The surface this binder covers is a mostly helical face, where leucines and isoleucines lie among charged and polar side chains. It belongs to an ENTH domain-containing protein from Phytophthora kernoviae, and our sequence may be just one domain of that protein. The binder is a nanobody, numbered sequentially along its chain.

Here is the target: MNRQVLAEATSLHDGPVPVYLMEEIANTSKASARDAEKIADFMLGRLNKSNLNVKLKALQIISFCIREGGPAFTEAIREEEQELSAYLRT

And here is the starting nanobody: DVQLVESGGGLVQPGGSLRLSCAASESIDDDDIMAWYRQGPGEQRELVAVILEDGFKFYADSVKGRFTISRDNAKNMVYLLMSNLRPEDTAVYYCNRLGQEPWGQGTQVTVSS

Every structure and every shift in binding we discuss comes from a computed model of the interface, with nothing measured.

At the start, the binder's Ile33 in CDR1 and Val50 in CDR2 rest on the target's Leu59. Further along CDR2, Asp54 forms a salt bridge with the target's Arg78, while Phe56 and Phe58 lie against its Ile77 and Leu47, respectively. Each change is made in the binder, on the running best.

We begin with isoleucine 33 to threonine and leucine 98 to tryptophan. The predicted effect on affinity is detrimental. Ile33 had packed against the target's Leu59 and Ser63, while Leu98, in CDR3, only grazed the surface. The mutant has no reliable pose, so we cannot say whether added polarity or added bulk is responsible.

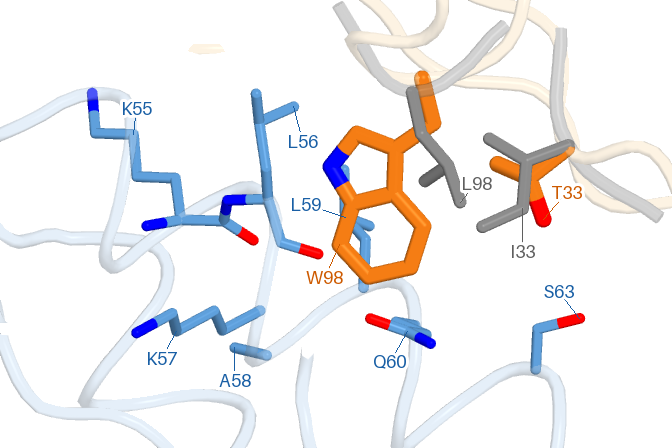
Threonine 33 and tryptophan 98, laid onto the earlier pose near the target's Leu56, Leu59, Gln60 and Ser63, with old side chains gray, new ones orange and target residues blue. Throughout, dashed lines are the polar contacts of just the one model drawn; the text counts only contacts that most of the models share.

Under leucine 98 to isoleucine and glutamate 101 to arginine, predicted affinity goes up. Ile98 settles against the target's Leu56, Leu59 and Gln60, which leucine only brushed, while position 101 has no lasting contact either way. The binder's Leu52 and Glu53 reach the target's Ser63, though the bridge to Arg78 goes. Isoleucine's branching plausibly fits better, but the changes come together, and we carry both forward.

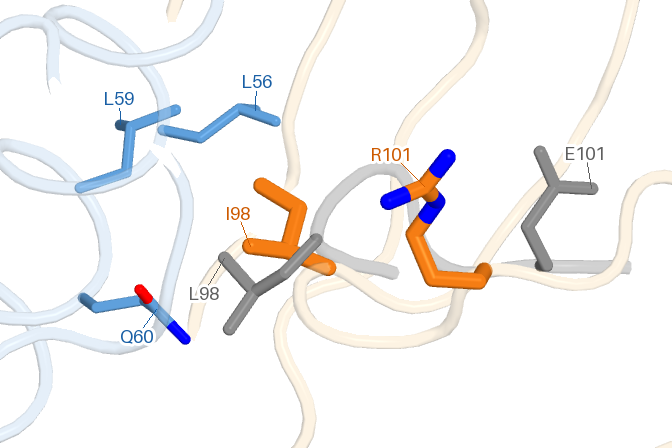
Leucine 98 to isoleucine and glutamate 101 to arginine, with the target's Leu56, Leu59 and Gln60.

The binder bearing isoleucine 33 to tyrosine and aspartate 54 to proline is expected to engage the target less tightly than the running best does. Tyr33 keeps the target's Ser63 but loses Gln60, and proline is as peripheral as aspartate was. The binder's Asp32 picks up Ser63 and Arg67, but its Leu52 and Glu53 leave Ser63, suggesting that the ring or the rigid proline displaces CDR2.

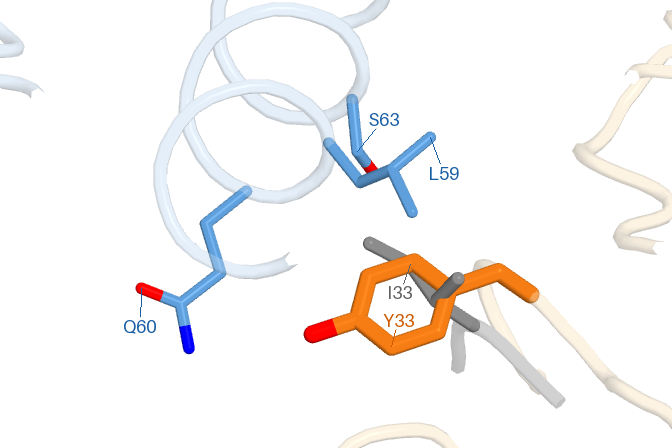
Isoleucine 33 to tyrosine, beside the target's Leu59, Gln60 and Ser63.

Now take aspartate 31 to asparagine with isoleucine 33 to leucine. The modelled effect on affinity is unfavorable. Neutral Asn31 still lies against the target's Arg67 but cannot keep aspartate's salt bridge. Leu33 trades the target's Gln60 for Leu59, and CDR2 again lets go of Ser63. Either loss could matter.

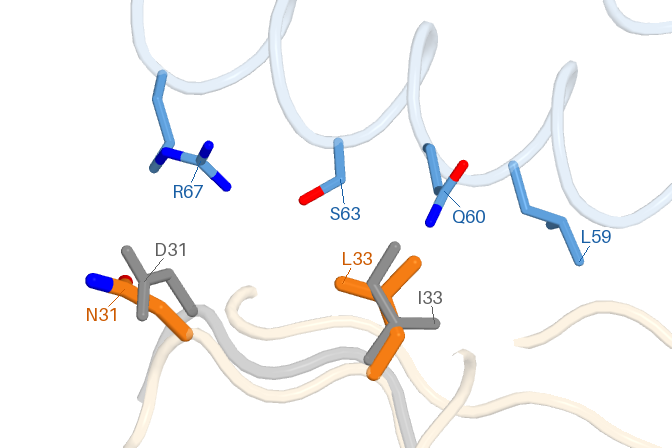
Aspartate 31 to asparagine and isoleucine 33 to leucine, with the target's Leu59, Gln60, Ser63 and Arg67.

With tyrosine 59 to aspartate and isoleucine 98 to tryptophan, computed affinity goes down. Position 59, in CDR2, stays marginal. Trp98 reaches the target's Gly15, Pro16 and Lys57 and hydrogen bonds to Asp14 and Asn53, but it leaves Leu59, and the whole binder sits differently. Those new contacts may come at the expense of the earlier fit.

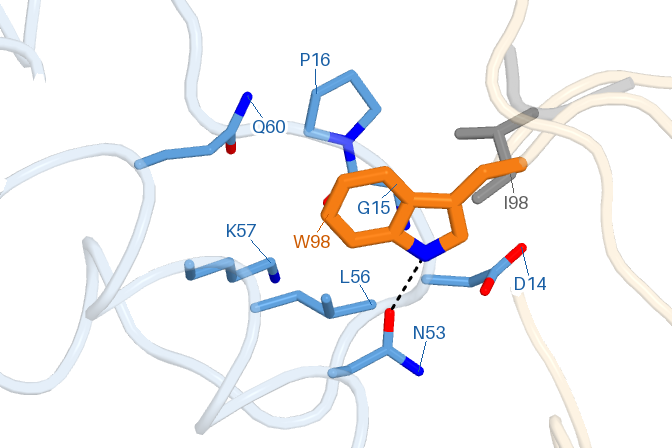
Isoleucine 98 to tryptophan, with the old binder laid onto the new pose, near the target's Asp14, Gly15, Pro16, Asn53 and Leu56.

A mutant carrying glycine 55 to threonine and tyrosine 59 to leucine is predicted to hold the target less tightly than the running best. Both positions merely skim the target before and after, near its Glu81 and Leu88. The binder's Glu53 loses its hydrogen bond and packing with the target's Ser63, so the cost may be indirect, through the shape of CDR2.

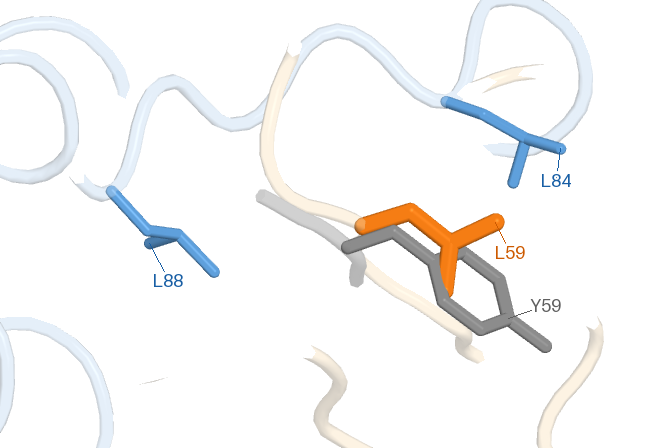
Tyrosine 59 to leucine, near the target's Leu84 and Leu88.

For leucine 52 to valine with phenylalanine 56 to glutamine, the expected effect on affinity is severely detrimental. Leu52 had rested on the target's Ser63, and Phe56 had spread across Ile66, Thr74, Ile77, Arg78 and Glu81. No dependable pose emerges. Losing that broad aromatic surface is a likely cause, though the shorter valine may contribute.

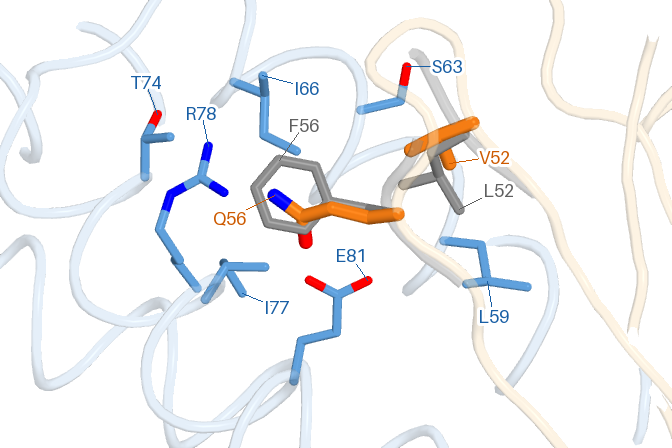
Leucine 52 to valine and phenylalanine 56 to glutamine, laid onto the earlier pose near the target's Ser63, Ile66, Ile77 and Glu81.

Under phenylalanine 58 to isoleucine, predicted affinity falls sharply. The ring had nestled against the target's Leu44, Leu47 and Leu59, and without it the model cannot place the binder with confidence. Isoleucine is hydrophobic too, so these leucines seem to need the ring's reach or flat shape.

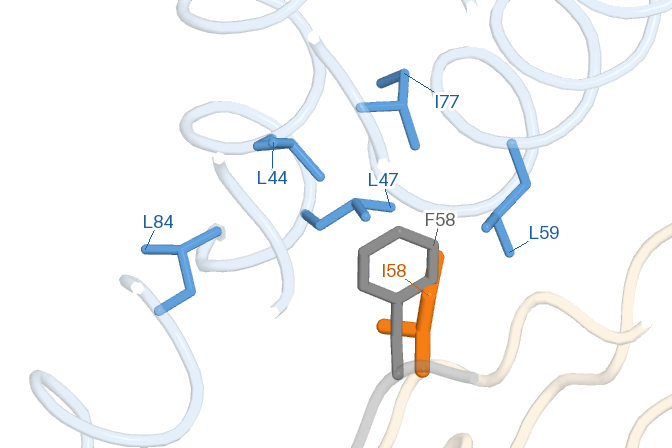
Phenylalanine 58 to isoleucine, among the target's Leu44, Leu47 and Leu59.

The binder bearing valine 50 to phenylalanine is modelled to engage the target far less tightly than the running best. Valine had sat against the target's Leu59, and the mutant finds no trustworthy pose. Presumably this spot has too little room for a ring.

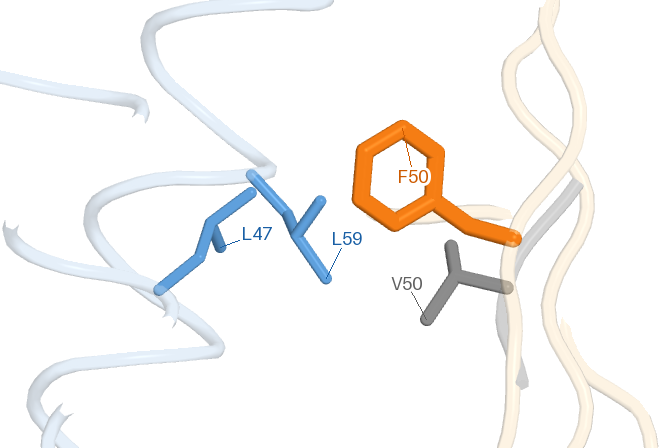
Valine 50 to phenylalanine, near the target's Leu47 and Leu59.

Next come aspartate 54 to glycine and glycine 99 to phenylalanine. The predicted effect on affinity is beneficial. Position 54 gives up only a faint touch on the target's Ile66. In CDR3, where glycine hardly reached Gln60, Phe99 now covers the target's Gly15, Pro16, Leu56 and Lys57. Burying that nonpolar surface is the likelier source of the gain, though Gly54 may help. Both changes enter the running best.

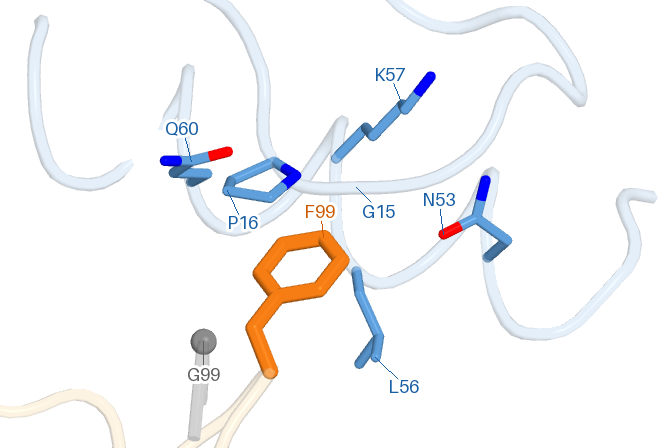
Glycine 99 to phenylalanine, with the target's Gly15, Pro16, Leu56 and Lys57.

Under glycine 55 to asparagine, expected affinity holds about steady. Glycine was only fleetingly near the target's Glu81, and asparagine finds no regular partner, so little is gained or lost. We keep the glycine.

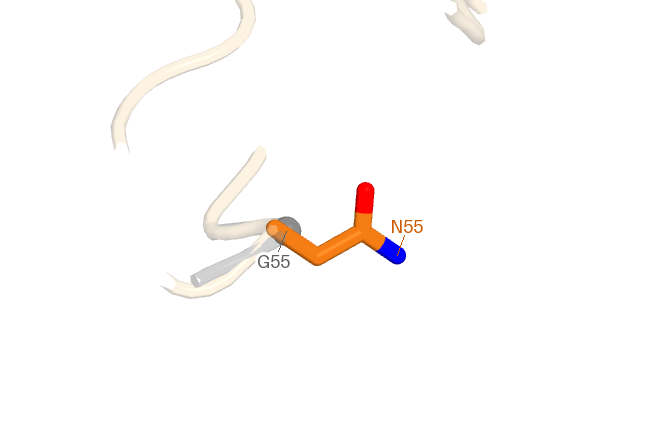
Glycine 55 to asparagine, with no target residue close enough to draw.

With leucine 52 to tryptophan, the binder is predicted to grip far less tightly than the running best. Tryptophan extends beyond the target's Ser63 to Leu59, Ile62 and Ile66. Yet the binder's Glu53 loses its salt bridge to the target's Arg67, and the framework's Leu47 leaves the target's Leu56. The large ring may be wedging its neighbors away.

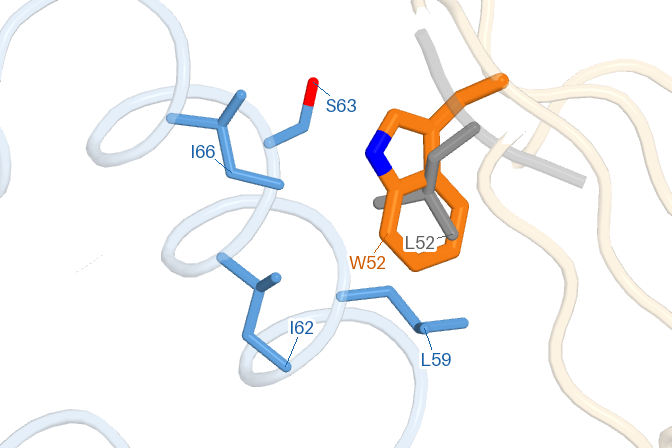
Leucine 52 to tryptophan, against the target's Leu59, Ile62, Ser63 and Ile66.

Consider tyrosine 59 to glutamate with phenylalanine 99 to leucine. The computed effect on affinity is detrimental. Tyr59 has by now come to rest on the target's Leu88, which glutamate scarcely reaches. Leu99 touches the target's Leu56 and Gln60 but leaves Gly15, Pro16 and Lys57. Both changes give up packing, so they may share the cost.

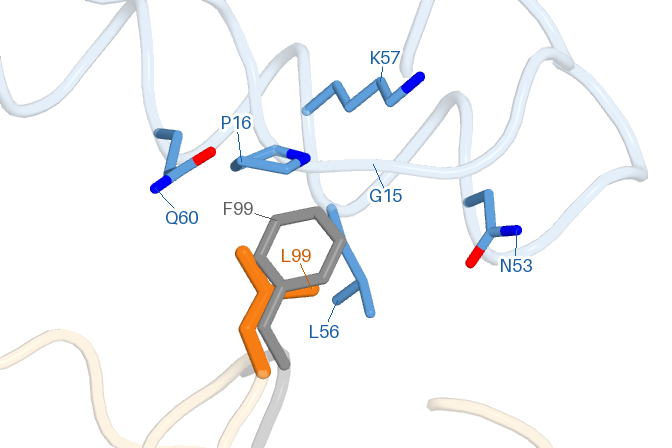
Phenylalanine 99 to leucine, near the target's Gly15, Pro16, Leu56, Lys57 and Gln60.

Under phenylalanine 56 to valine and phenylalanine 99 to glutamine, modelled affinity drops. Val56 retains only Ile66 from the ring's broad patch on the target. Gln99 keeps the target's Leu56 and hydrogen bonds to Gln60, but abandons the Gly15 and Pro16 loop. The new polar contact apparently cannot repay the lost aromatic packing.

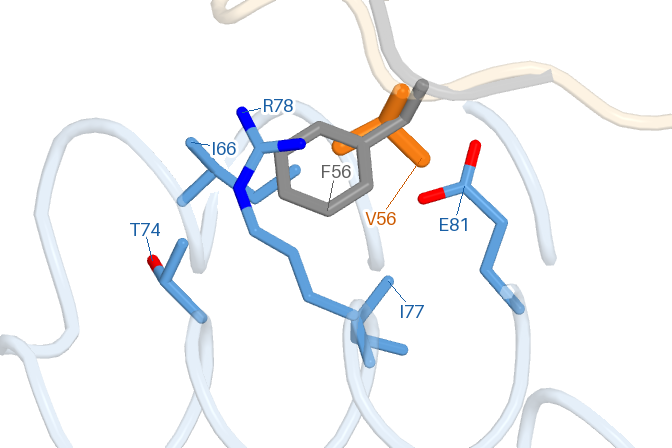
Phenylalanine 56 to valine, with the target's Ile66, Thr74, Ile77, Arg78 and Glu81.

The binder bearing glutamate 53 to alanine is expected to engage the target more tightly than the running best does. Glutamate had formed a salt bridge with the target's Arg67. Alanine tucks against Ser63, Ile66 and Arg67, with a backbone hydrogen bond to Ser63, and the binder's Asp31 takes up the bridge. A small side chain seems to let the loop sit closer. This becomes the running best.

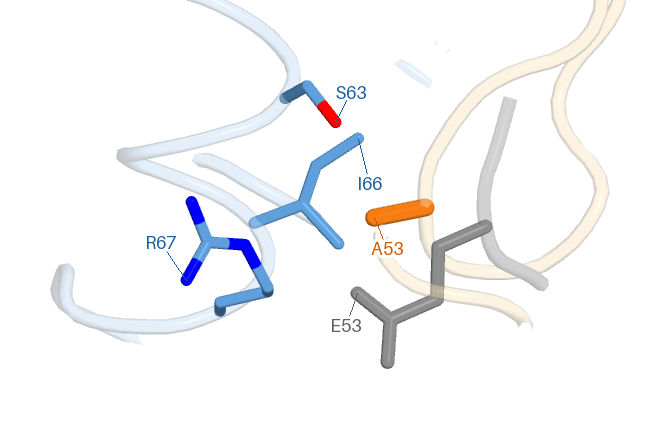
Glutamate 53 to alanine, beside the target's Ser63, Ile66 and Arg67.

For isoleucine 33 to leucine with phenylalanine 56 to glutamine, the predicted effect on affinity is strongly detrimental. Leu33 adds the target's Leu59, but Gln56 loses Thr74, Ile77 and Arg78. The binder's Asp31 also leaves the target's Arg67, and Ala53 loses its backbone bond. The missing ring is a plausible cause, though both changes have appeared before in unfavorable pairs.

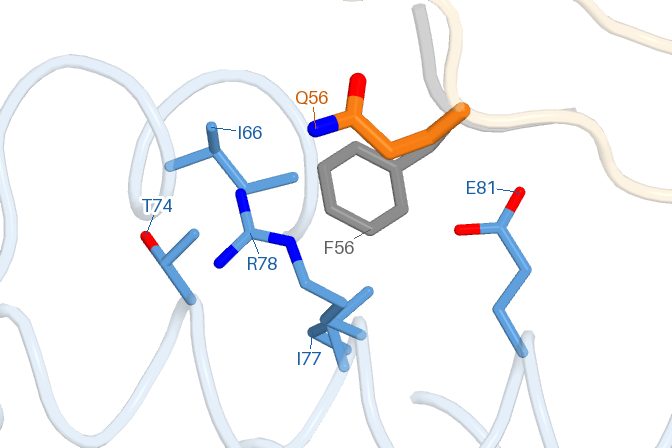
Phenylalanine 56 to glutamine, with the target's Ile66, Thr74, Ile77, Arg78 and Glu81.

Under leucine 52 to arginine and phenylalanine 56 to valine, computed affinity goes down steeply. A long, charged side chain replaces the leucine that lay on the target's Ser63, and the ring over Ile66 and Ile77 is gone. With no credible pose to inspect, we cannot separate the effects.

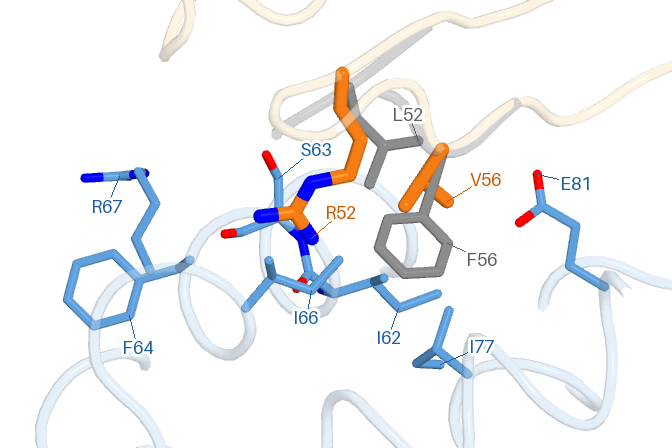
Leucine 52 to arginine and phenylalanine 56 to valine, laid onto the earlier pose near the target's Ser63, Ile66, Arg67 and Ile77.

A mutant with aspartate 31 to glutamine and phenylalanine 56 to arginine is predicted to bind far less tightly than the running best. Gln31 reduces the salt bridge with the target's Arg67 to a hydrogen bond. Arg56 pairs with the target's Glu81 but forfeits the ring's packing, and the binder's Ala53 leaves Ser63 and Ile66. A charge pair appears a poor substitute for covering this patch.

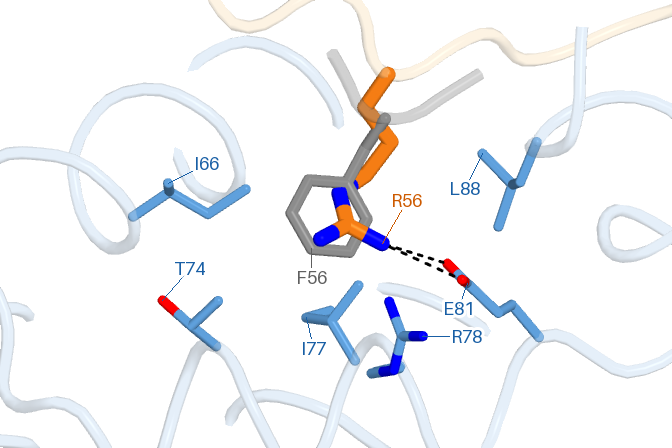
Phenylalanine 56 to arginine, with the target's Ile66, Ile77, Arg78 and Glu81.

We turn to phenylalanine 99 to asparagine. The expected effect on affinity is detrimental. The short polar side chain only brushes the target's Leu56 and Gln60, leaving Gly15, Pro16 and Lys57 behind. Because this change comes alone, it supports the idea that the ring itself contributes. Phe99 stays.

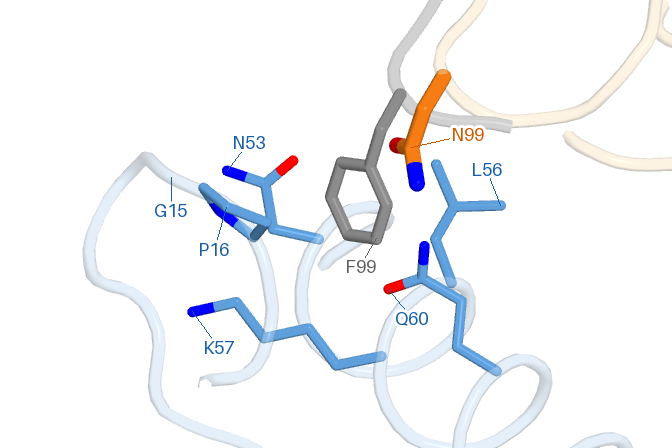
Phenylalanine 99 to asparagine, near the target's Gly15, Pro16, Leu56, Lys57 and Gln60.

The overall best, then, carries Ala53, Gly54, Ile98, Phe99 and Arg101. It has a confidently modelled interface and is predicted to bind far better than the start.

Here is its sequence: DVQLVESGGGLVQPGGSLRLSCAASESIDDDDIMAWYRQGPGEQRELVAVILAGGFKFYADSVKGRFTISRDNAKNMVYLLMSNLRPEDTAVYYCNRIFQRPWGQGTQVTVSS

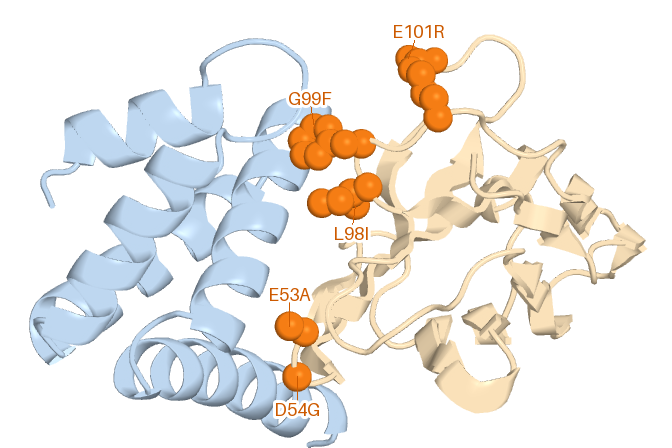
The whole final complex, with the target pale blue, the binder pale orange and side chains that differ from the start as orange spheres.

So what does this target want? The predictions favor aromatic rings on its nonpolar patches: the binder's Phe58 on the target's Leu44 and Leu47, Phe99 between the target's Pro16 and Leu56, and Phe56 across its Ile66 and Ile77. The evidence for Phe56 is consistent, though it comes entirely from paired changes.

Between the rings, the predictions favor modest side chains: Val50 on the target's Leu59, Ile33 and Leu52 on its Ser63, Ile98 on its Leu56 and Gln60, and a small Ala53 whose backbone can reach Ser63. An acidic Asp31 suits the target's Arg67, though it too is never changed alone. The binder's Gly54 and Arg101 make no steady contact, and position 55 tolerates asparagine.

What the predictions advise against is bulky rings at binder positions 50 and 52, probably also at 33 and 98, and trading any of the interface phenylalanines for something smaller or polar, even when the trade offers a hydrogen bond or a salt bridge.